Scientist: The target is a tail fiber assembly protein from Enterobacterales, with this sequence: MSNFKFSPKTNSFYPESLLEYYEEAGTLPDDLVDVSDEAYSIFSGQPPEGKVRGSKKGKPAWVNIPPLTKEQLQQQAEIQKQSDMDKTNNIIAPLERAVRLGLATKEEQSALTEWETYSVLLSRIDTSEAPNIDWPNPPSL

The starting design is an 89-residue minibinder: MIKREVKLILDGKVYKFELSESEAELEKQGGQDPDQLNNILAKKNGLRVSPRLAIKVKAKISEALRKNYYFFEIYVDKDFKVRYRPVKR

Co-folded model of the target and the binder:
């Protein structure tokens, strides 16, 4: 018998001494069950590779990591695209200034062309097609 | 894979931390031992909060993660009420 309870609904352990705080926070599930010290020790630790804690027959168990939904994959792609766009814009800004002011080296002029080409290709990525996205490669620095 | 980034605003200070995919899955489920959050906070920020506050913060982290937010701020007011706001990057 451990000092923790388990919820198959949330697949999580709850310290018995703190249950009132979960209730106050509005996160106390209604399906708490007792768990042994052995089960808590095994399933509260690091999951095996490719696994997460879940439940089988109302008890903690290691289960396969669920695949991301299409919506989750699209959101990840959108975040990645915006992050890559922001980084690219930060690289382009000083290069563009150097070229406009006549201060750019040959290498900087070439870099600007490469980064601007990448920026255009990146802007055309349709994230609704995730995970089937052919991401352009950024220029070498 | 983009890592989730969370800012905890507490007593006028900002404590940044990241969540790995496995940590985010655990936090999304909610209701876990407050030590899980405190271990993350201690690692990069040297911060531990009370179990009561940790549980409230975890509730808001879980809510934000279930809505698929990757970047969000957690605010704790003087009455220990906790809220979150998604942020752009």
């Amino acid at each position: 018998m451990s000092n923790f309870k388990f919820s198959p609904k949330t697949n999580s352990f709850y310290p018995e001494s703190l249950l009132e705080y979960y209730e106050e926070a509005g996160t106390l599930p209604d399906d708490l069950v007792d768990v042994s010290d052995e089960a808590y020790s095994i399933f509260s630790g690091q999951p095996p590779e490719g696994k997460v804690r879940g439940s089988k027959k109302g008890k903690p168990a290691w289960v396969n990591i669920p695949p991301l939904t299409k919506e989750q994959l699209q959101q990840q792609a959108e975040i990645q695209k915006q992050s890559d766009m922001d980084k690219t814009n930060n690289i382009i800004a000083p290069l563009e200034r150097a070229v406009r002011l006549g201060l750019a080296t040959k290498e900087e002029q070439s870099a600007l062309t490469e980064w601007e080409t990448y920026s255009v290709l990146l802007s055309r990525i349709d994230t609704s097609e995730a995970p089937n996205i052919d991401w352009p490669n950024p220029p070498s620095l | 894979m983009i890592k989730r980034e969370v800012k905890l605003i507490l007593d006028g200070k900002v404590y940044k931390f990241e969540l790995s995919e496995s940590e985010a899955e655990l936090e999304k489920q909610g209701g876990q031992d407050p030590d899980q959050l405190n271990n993350i906070l201690a690692k990069k920020n040297g911060l531990r909060v009370s179990p009561r506050l940790a549980i409230k913060v975890k509730a808001k982290i879980s809510e934000a993660l279930r809505k698929n937010y990757y970047f969000f701020e957690i605010y704790v007011d003087k009455d220990f009420k906790v809220r979150y706001r998604p942020v752009k990057r």

Where does it sit on the target?

Colleague: It covers a helical patch formed by target Leu18, Tyr21, Tyr22 and Glu24, and another helix bearing Gln75, Gln76, Ile79 and Gln80. The site also takes in strands around target Ser12 and Arg53, with the loop from Ile65 to Leu68 nearby. All the structures and binding effects we discuss are computed, not measured.

Scientist: Binder Asn68 rests against target Gln75 and hydrogen-bonds to it through the backbone. What does N68G do?

Colleague: It is predicted to be harmless, with no gain either. Gly68 keeps the backbone bond, and binder Tyr70 now lies against Gln75, so the asparagine side chain seems dispensable. The parent, meaning the best design so far, changes only when a mutation improves on it, so Asn68 stays.

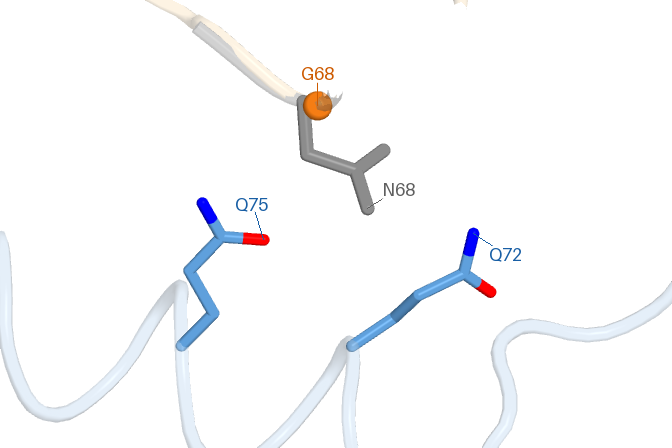
N68G near target Gln72 and Gln75, with the old side chain gray, the new one orange and target residues blue. Dashes in these pictures mark polar contacts in a single prediction; the description keeps to bonds found in a majority of the models.

Scientist: In the binder's third helix, Ile55 nestles among target Leu18, Tyr21 and Tyr22. How does I55M fare?

Colleague: Predicted affinity decreases sharply, and the binder can no longer be placed reliably. Methionine is also hydrophobic, but longer and more flexible, so this patch probably needs isoleucine's compact, branched shape. Ile55 stays.

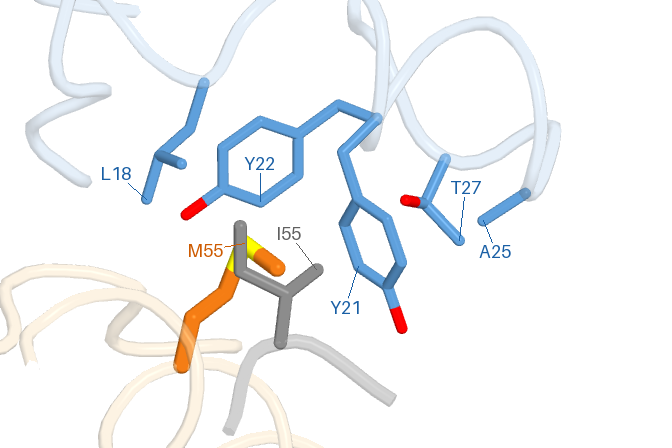
I55M with target Leu18, Tyr21, Tyr22, Ala25 and Thr27.

Scientist: Gly31, in a binder loop, only grazes target Ser12, Phe13, Tyr14 and Tyr22. What about G31M?

Colleague: The modelled interaction gets weaker, so glycine is kept. Met31 only brushes target Ser12 and Arg53, although binder Leu26 gains contact with target Pro47, and binder Gln32 with target Tyr14 and Tyr22. A side chain here may push the loop into a less favorable shape.

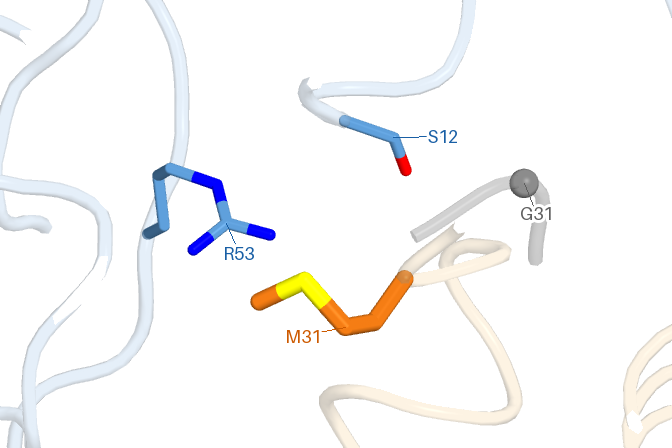
G31M near target Ser12 and Arg53, with the old binder superimposed on the new pose.

Scientist: Binder Ala59, on the third helix, is just within reach of target Thr27. What happens with A59G?

Colleague: Predicted affinity holds steady, and the parent stands. Glycine has the same glancing contact with Thr27, which suggests that the methyl group contributes little.

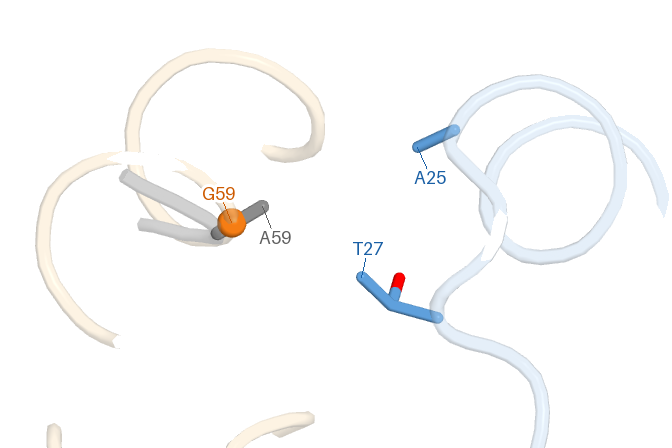
A59G beside target Ala25 and Thr27.

Scientist: And A59H, at that same spot beside target Thr27?

Colleague: That mutation is expected to hurt. His59 does settle against Thr27, and binder Asn68 gains a hydrogen bond to the backbone of target Gln72, but the salt bridge from binder Lys56 to target Glu24 disappears. The bulky ring may nudge the helix in a way that alanine and glycine do not. Ala59 remains.

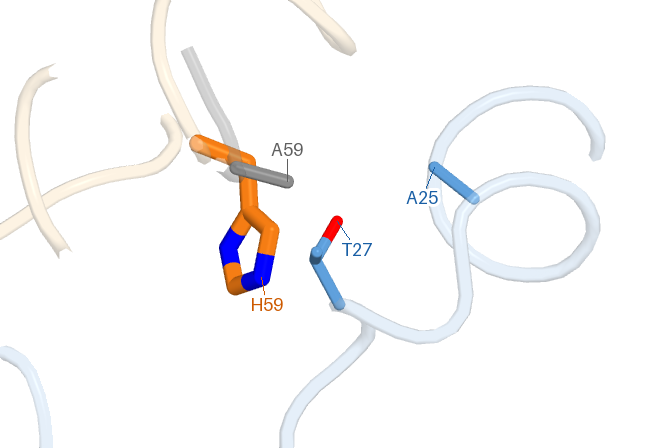
A59H beside target Ala25 and Thr27.

Scientist: Neither binder Lys3, in a loop, nor Leu10, in the first strand, has a lasting contact with the target. What do K3R and L10I do together?

Colleague: The pair is predicted to be harmless, but is not carried forward. Neither new residue engages the target, as might be expected of conservative swaps outside the interface.

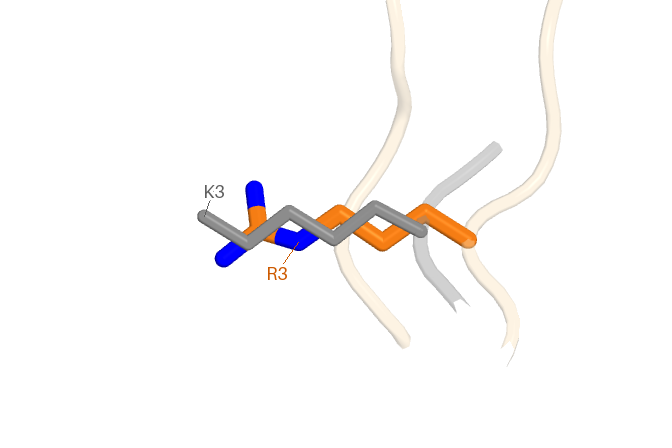
K3R, with no target residue near enough to draw.

Scientist: Binder Tyr70, in a loop, hydrogen-bonds to target Gln76 and lies against both Gln76 and Ile79. How does Y70L turn out?

Colleague: Predicted affinity decreases, so tyrosine stays. Leu70 finds no stable contact, and binder Ile2 also loses its hold on target Ile79 and Gln80. The ring and hydroxyl probably help seat this whole end of the binder on the target helix.

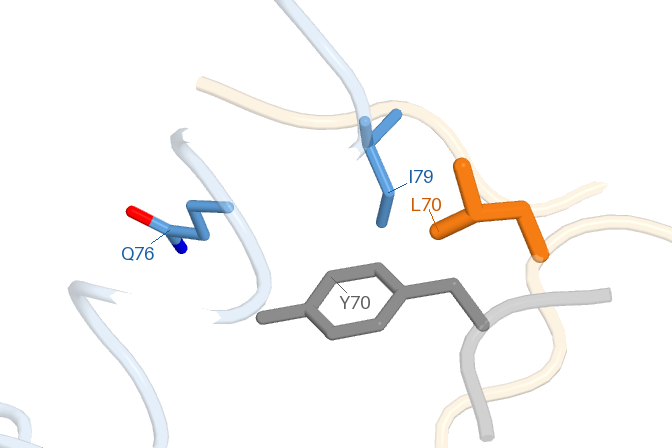
Y70L with target Gln76 and Ile79.

Scientist: Binder Arg52, on the third helix, leans on target Tyr21 and forms a salt bridge with Glu24. Suppose R52T is combined with Y70S, replacing the tyrosine that meets target Gln76 and Ile79?

Colleague: This is predicted to be very harmful. No dependable bound arrangement emerges, and the parent is retained. Both replacements are short and threonine is uncharged, so the binder plausibly loses its grip on both helical patches, though the damage cannot be apportioned.

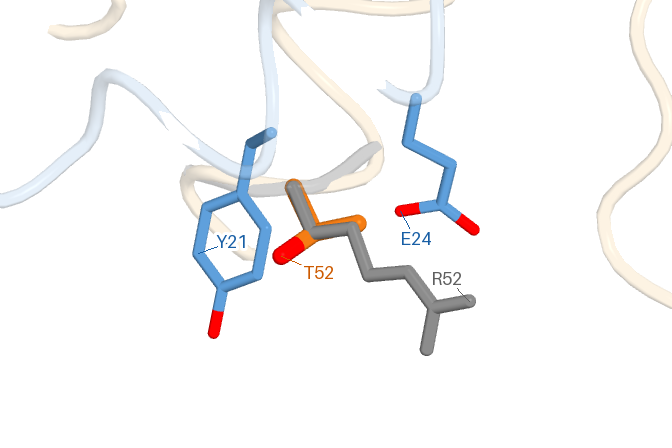
R52T near target Tyr21 and Glu24, with the variant superimposed on the earlier design's pose.

Scientist: Glu21, in the binder's first helix, makes no consistent contact with the target. What does E21R do?

Colleague: Predicted affinity increases, and this design becomes the parent. Arg21 lies along target Ile65 and Leu68 and hydrogen-bonds to the backbone of Pro66, while binder Leu26 now meets target Pro47, Val52 and Arg53. Arginine likely suits this target loop because its long stem can cover hydrophobic side chains while its tip donates to a backbone carbonyl.

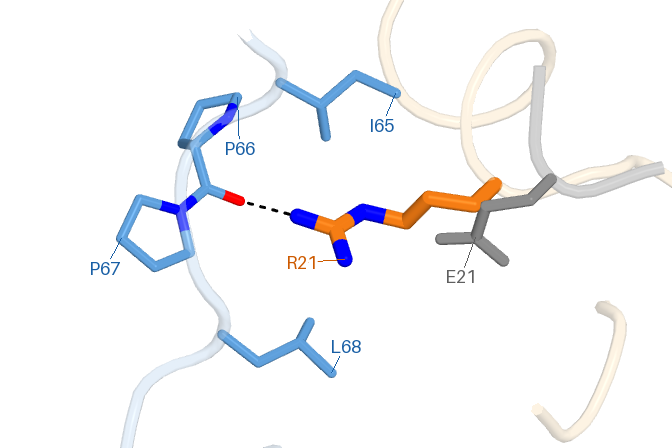
E21R with target Ile65, Pro66, Pro67 and Leu68.

Scientist: On the same helix, binder Lys28 skims target Gln72. What about K28E?

Colleague: The modelled interaction is about as strong as before, so the parent keeps lysine. Glu28 has no persistent partner, and binder Leu26 loses touch with target Pro47. Neither contact appears to matter much.

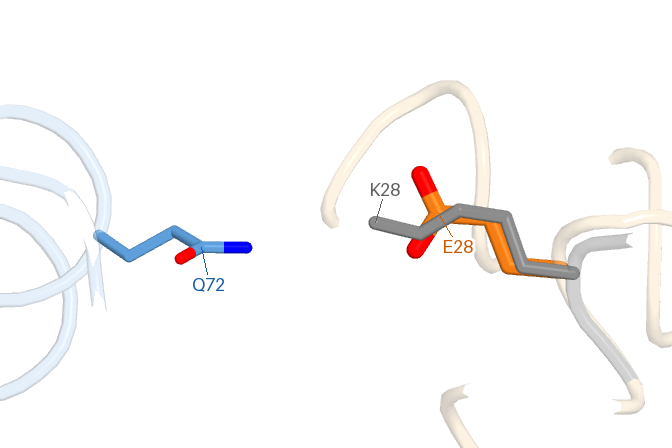
K28E near target Gln72.

Scientist: Binder Glu25, also on that helix, rests on target Val52 and Ile65, and the backbone of binder loop residue Gln32 hydrogen-bonds to target Tyr22. What comes of E25V with Q32W?

Colleague: The modelled interaction gets stronger, and both mutations enter the parent. Val25 sits against Val52, Trp32 only grazes target Ser12, and the backbone of binder Gly31 gains a hydrogen bond to target Arg53. Binder Arg21 and Leu26 lose contact with target Ile65 and Pro47, respectively. Valine may suit the hydrophobic surface better than a charged glutamate, or the loop may sit better, but neither mutation can take the credit alone.

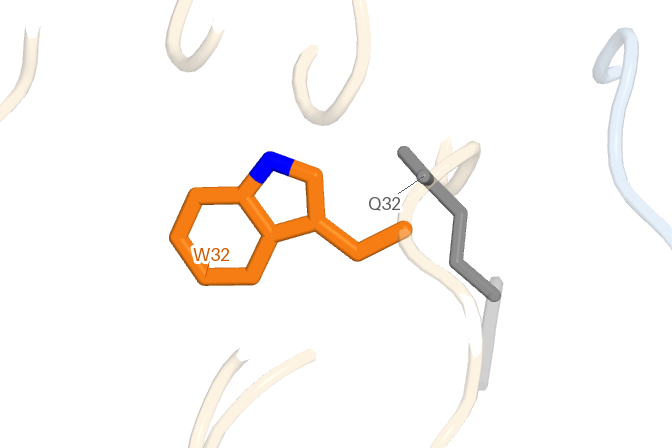
Q32W, with the old binder superimposed on the new pose and no target residue near enough to draw.

Scientist: Phe71, on the binder's third strand, touches target Ile79. What if F71R is paired with I55M, at the position facing target Leu18, Tyr21 and Tyr22?

Colleague: That is expected to hurt badly, and neither mutation is kept. The binder's placement becomes uncertain. I55M has this effect by itself, so the design says little about arginine at position 71.

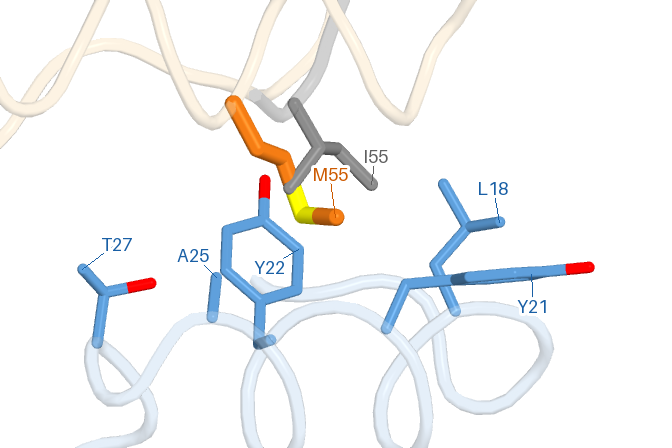
I55M among target Leu18, Tyr21, Tyr22, Ala25 and Thr27.

Scientist: Gln36, in the binder's second helix, has no regular partner on the target. How does Q36E do?

Colleague: Predicted affinity is essentially unchanged, and Gln36 stays. Glu36 forms a salt bridge with target Arg53, binder Val25 reaches target Pro66, and binder Asp33 hydrogen-bonds to target Tyr40. The cost of taking water away from the charged groups may cancel the benefit of pairing them.

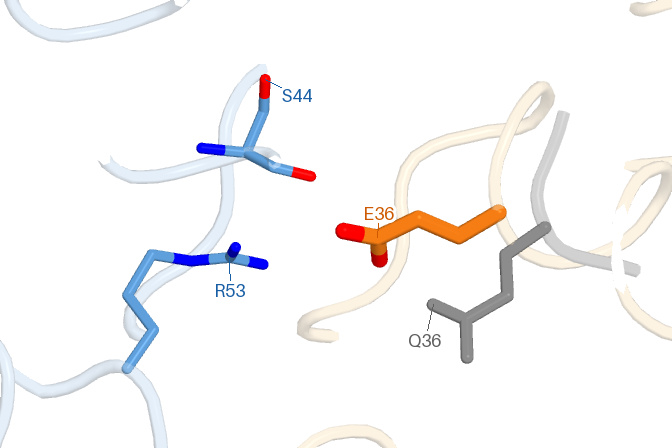
Q36E with target Ser44 and Arg53.

Scientist: Back at binder Phe71, against target Ile79, what does F71Y do?

Colleague: It is predicted to be harmless, leaving the parent as it is. Tyr71 keeps the Ile79 contact, and binder Ser22 picks up target Ile65. The shared aromatic ring probably does the work, with little added by the hydroxyl.

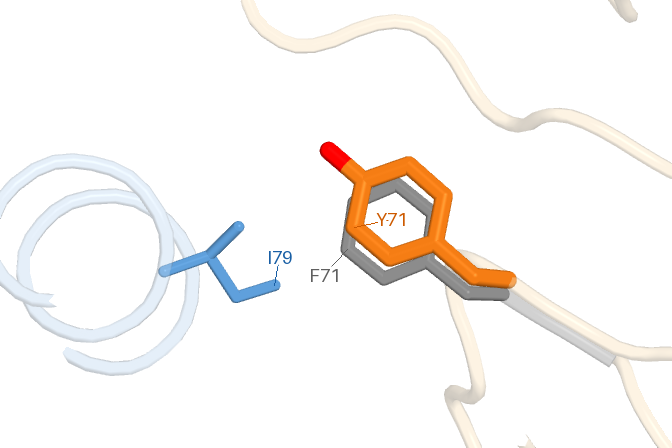
F71Y beside target Ile79.

Scientist: In the parent, binder Gln29 ends the first helix, lightly touching target Lys9 and Thr10, and the binder's Gly31 backbone bonds to target Arg53. What about Q29Y with G31L?

Colleague: The modelled interaction gets much weaker, with no trustworthy placement on the target, and both are dropped. Given the G31M result, leucine may crowd or distort the loop, but Tyr29 could contribute too.

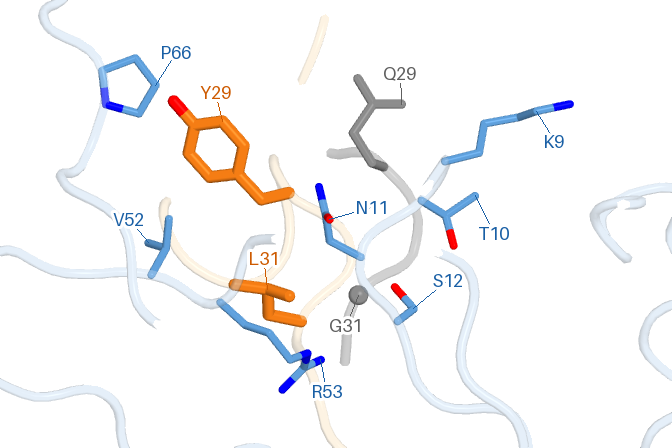
G31L and Q29Y with target Lys9, Thr10, Asn11, Ser12, Val52, Arg53 and Pro66.

Scientist: Near the binder's amino terminus, Ile2 contacts target Ile79 and Gln80, while binder Trp32 just brushes target Ser12. How do I2Y and W32N fare together?

Colleague: They are expected neither to help nor to hurt, so the parent stands. Tyr2 keeps isoleucine's contacts and also touches and hydrogen-bonds to target Ser83. Asn32 rests on Ser12 and hydrogen-bonds to the target's Phe13 backbone, Tyr22 and Arg53, and binder Asp33 bonds to target Tyr40. However, binder Gly30 and Gly31 lose their backbone bonds to Ser12 and Arg53. The loop may simply trade one polar network for another of similar worth.

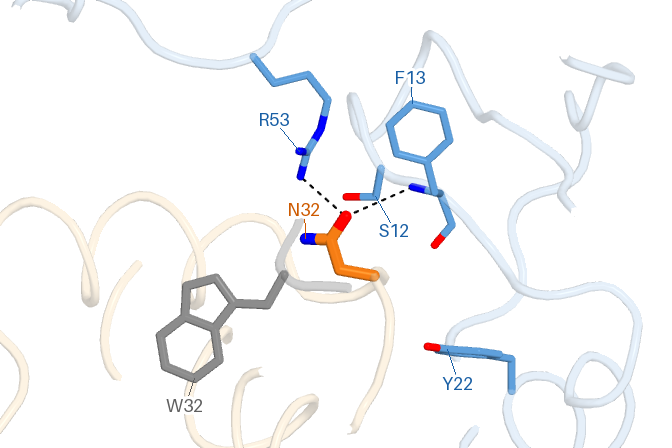
W32N with target Ser12, Phe13, Tyr22 and Arg53.

Scientist: In the same loop, the parent's Asp33 has no sustained contact with the target. What does D33T do?

Colleague: It is predicted to be helpful and joins the parent. Thr33 lies against target Phe13, and binder Gln36 hydrogen-bonds to target Arg53, although binder Gly30 loses its bond to target Ser12 and binder Tyr70 its contact with target Gln75. Neutral threonine, with its methyl group, is probably a better neighbor for an aromatic ring than a carboxylate is.

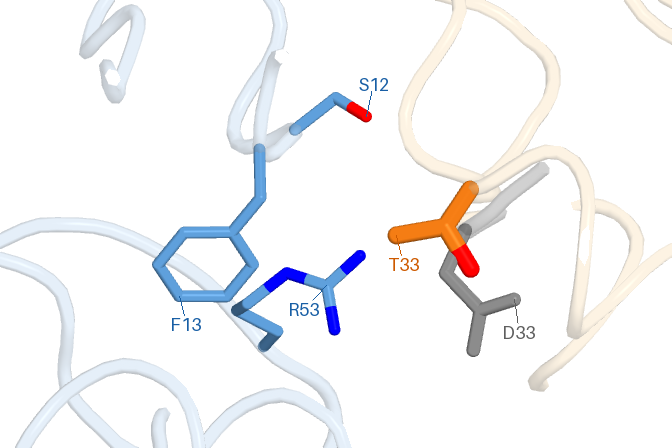
D33T with target Ser12, Phe13 and Arg53.

Scientist: Binder Gly30 now sits in faint contact with target Thr10, Ser12 and Tyr14, and binder Tyr70 still engages target Gln76 and Ile79. What happens with G30L and Y70H?

Colleague: Predicted affinity decreases steeply, no convincing complex emerges, and the parent is kept. Leucine may not fit where glycine approaches the target, and histidine may be a poor stand-in for tyrosine, as leucine is in Y70L. Their effects cannot be separated here.

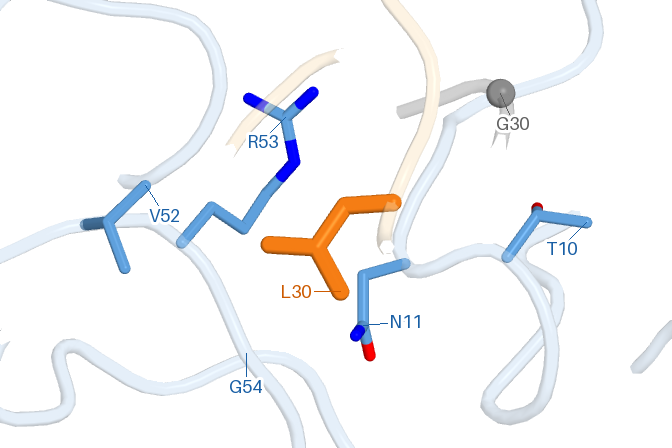
G30L near target Thr10, Asn11, Val52, Arg53 and Gly54, with the variant superimposed on the earlier design's pose.

Scientist: Binder Arg89, at the carboxyl terminus, has marginal contact with target Ser83 and Asp86. What about R89A?

Colleague: The modelled interaction hardly changes, and Arg89 stays. Ala89 makes no lasting contact, suggesting that the arginine's nearness to Asp86 is worth little.

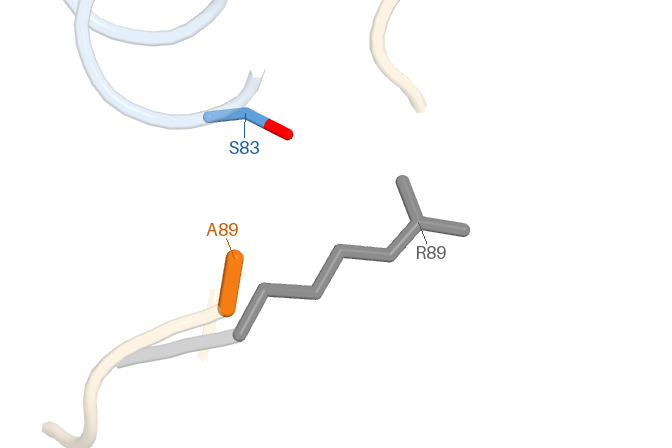
R89A near target Ser83.

Scientist: Which design comes out best overall?

Colleague: The one carrying E21R, E25V, Q32W and D33T. It is predicted to bind far better than the start, and its interface is modelled with confidence. Its sequence is: MIKREVKLILDGKVYKFELSRSEAVLEKQGGWTPDQLNNILAKKNGLRVSPRLAIKVKAKISEALRKNYYFFEIYVDKDFKVRYRPVKR

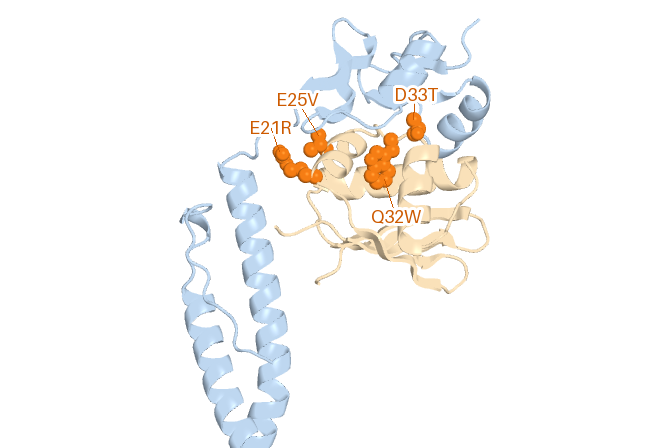
The whole final complex, with the target pale blue, the binder pale orange and side chains that differ from the start as orange spheres.

Scientist: So what does this target want from a binder?

Colleague: At target Leu18, Tyr21 and Tyr22, the predictions favor a compact, branched hydrophobic residue, binder Ile55, supported by Pro51. Beside it, the long, positive binder residues Arg52 and Lys56 pair with target Glu24. Around target Gln76 and Ile79, they favor binder Tyr70, with an aromatic ring at position 71 and a sizeable side chain at position 2.

They also favor binder Arg21 reaching the backbone of target Pro66, hydrophobic binder Leu26 against target Val52 and Arg53, and small, neutral binder Thr33 against target Phe13. Binder Val25 and Trp32 are supported only as a pair. Glycine looks safest at binder positions 30 and 31, in a loop that meets target Ser12 and Arg53 through its backbone.

The predictions argue against methionine at binder position 55, bulk at 31 or 59 and possibly 30, and smaller replacements for Tyr70. Extra hydrogen bonds or salt bridges do not by themselves raise predicted affinity, so each new contact has to be weighed against what it displaces.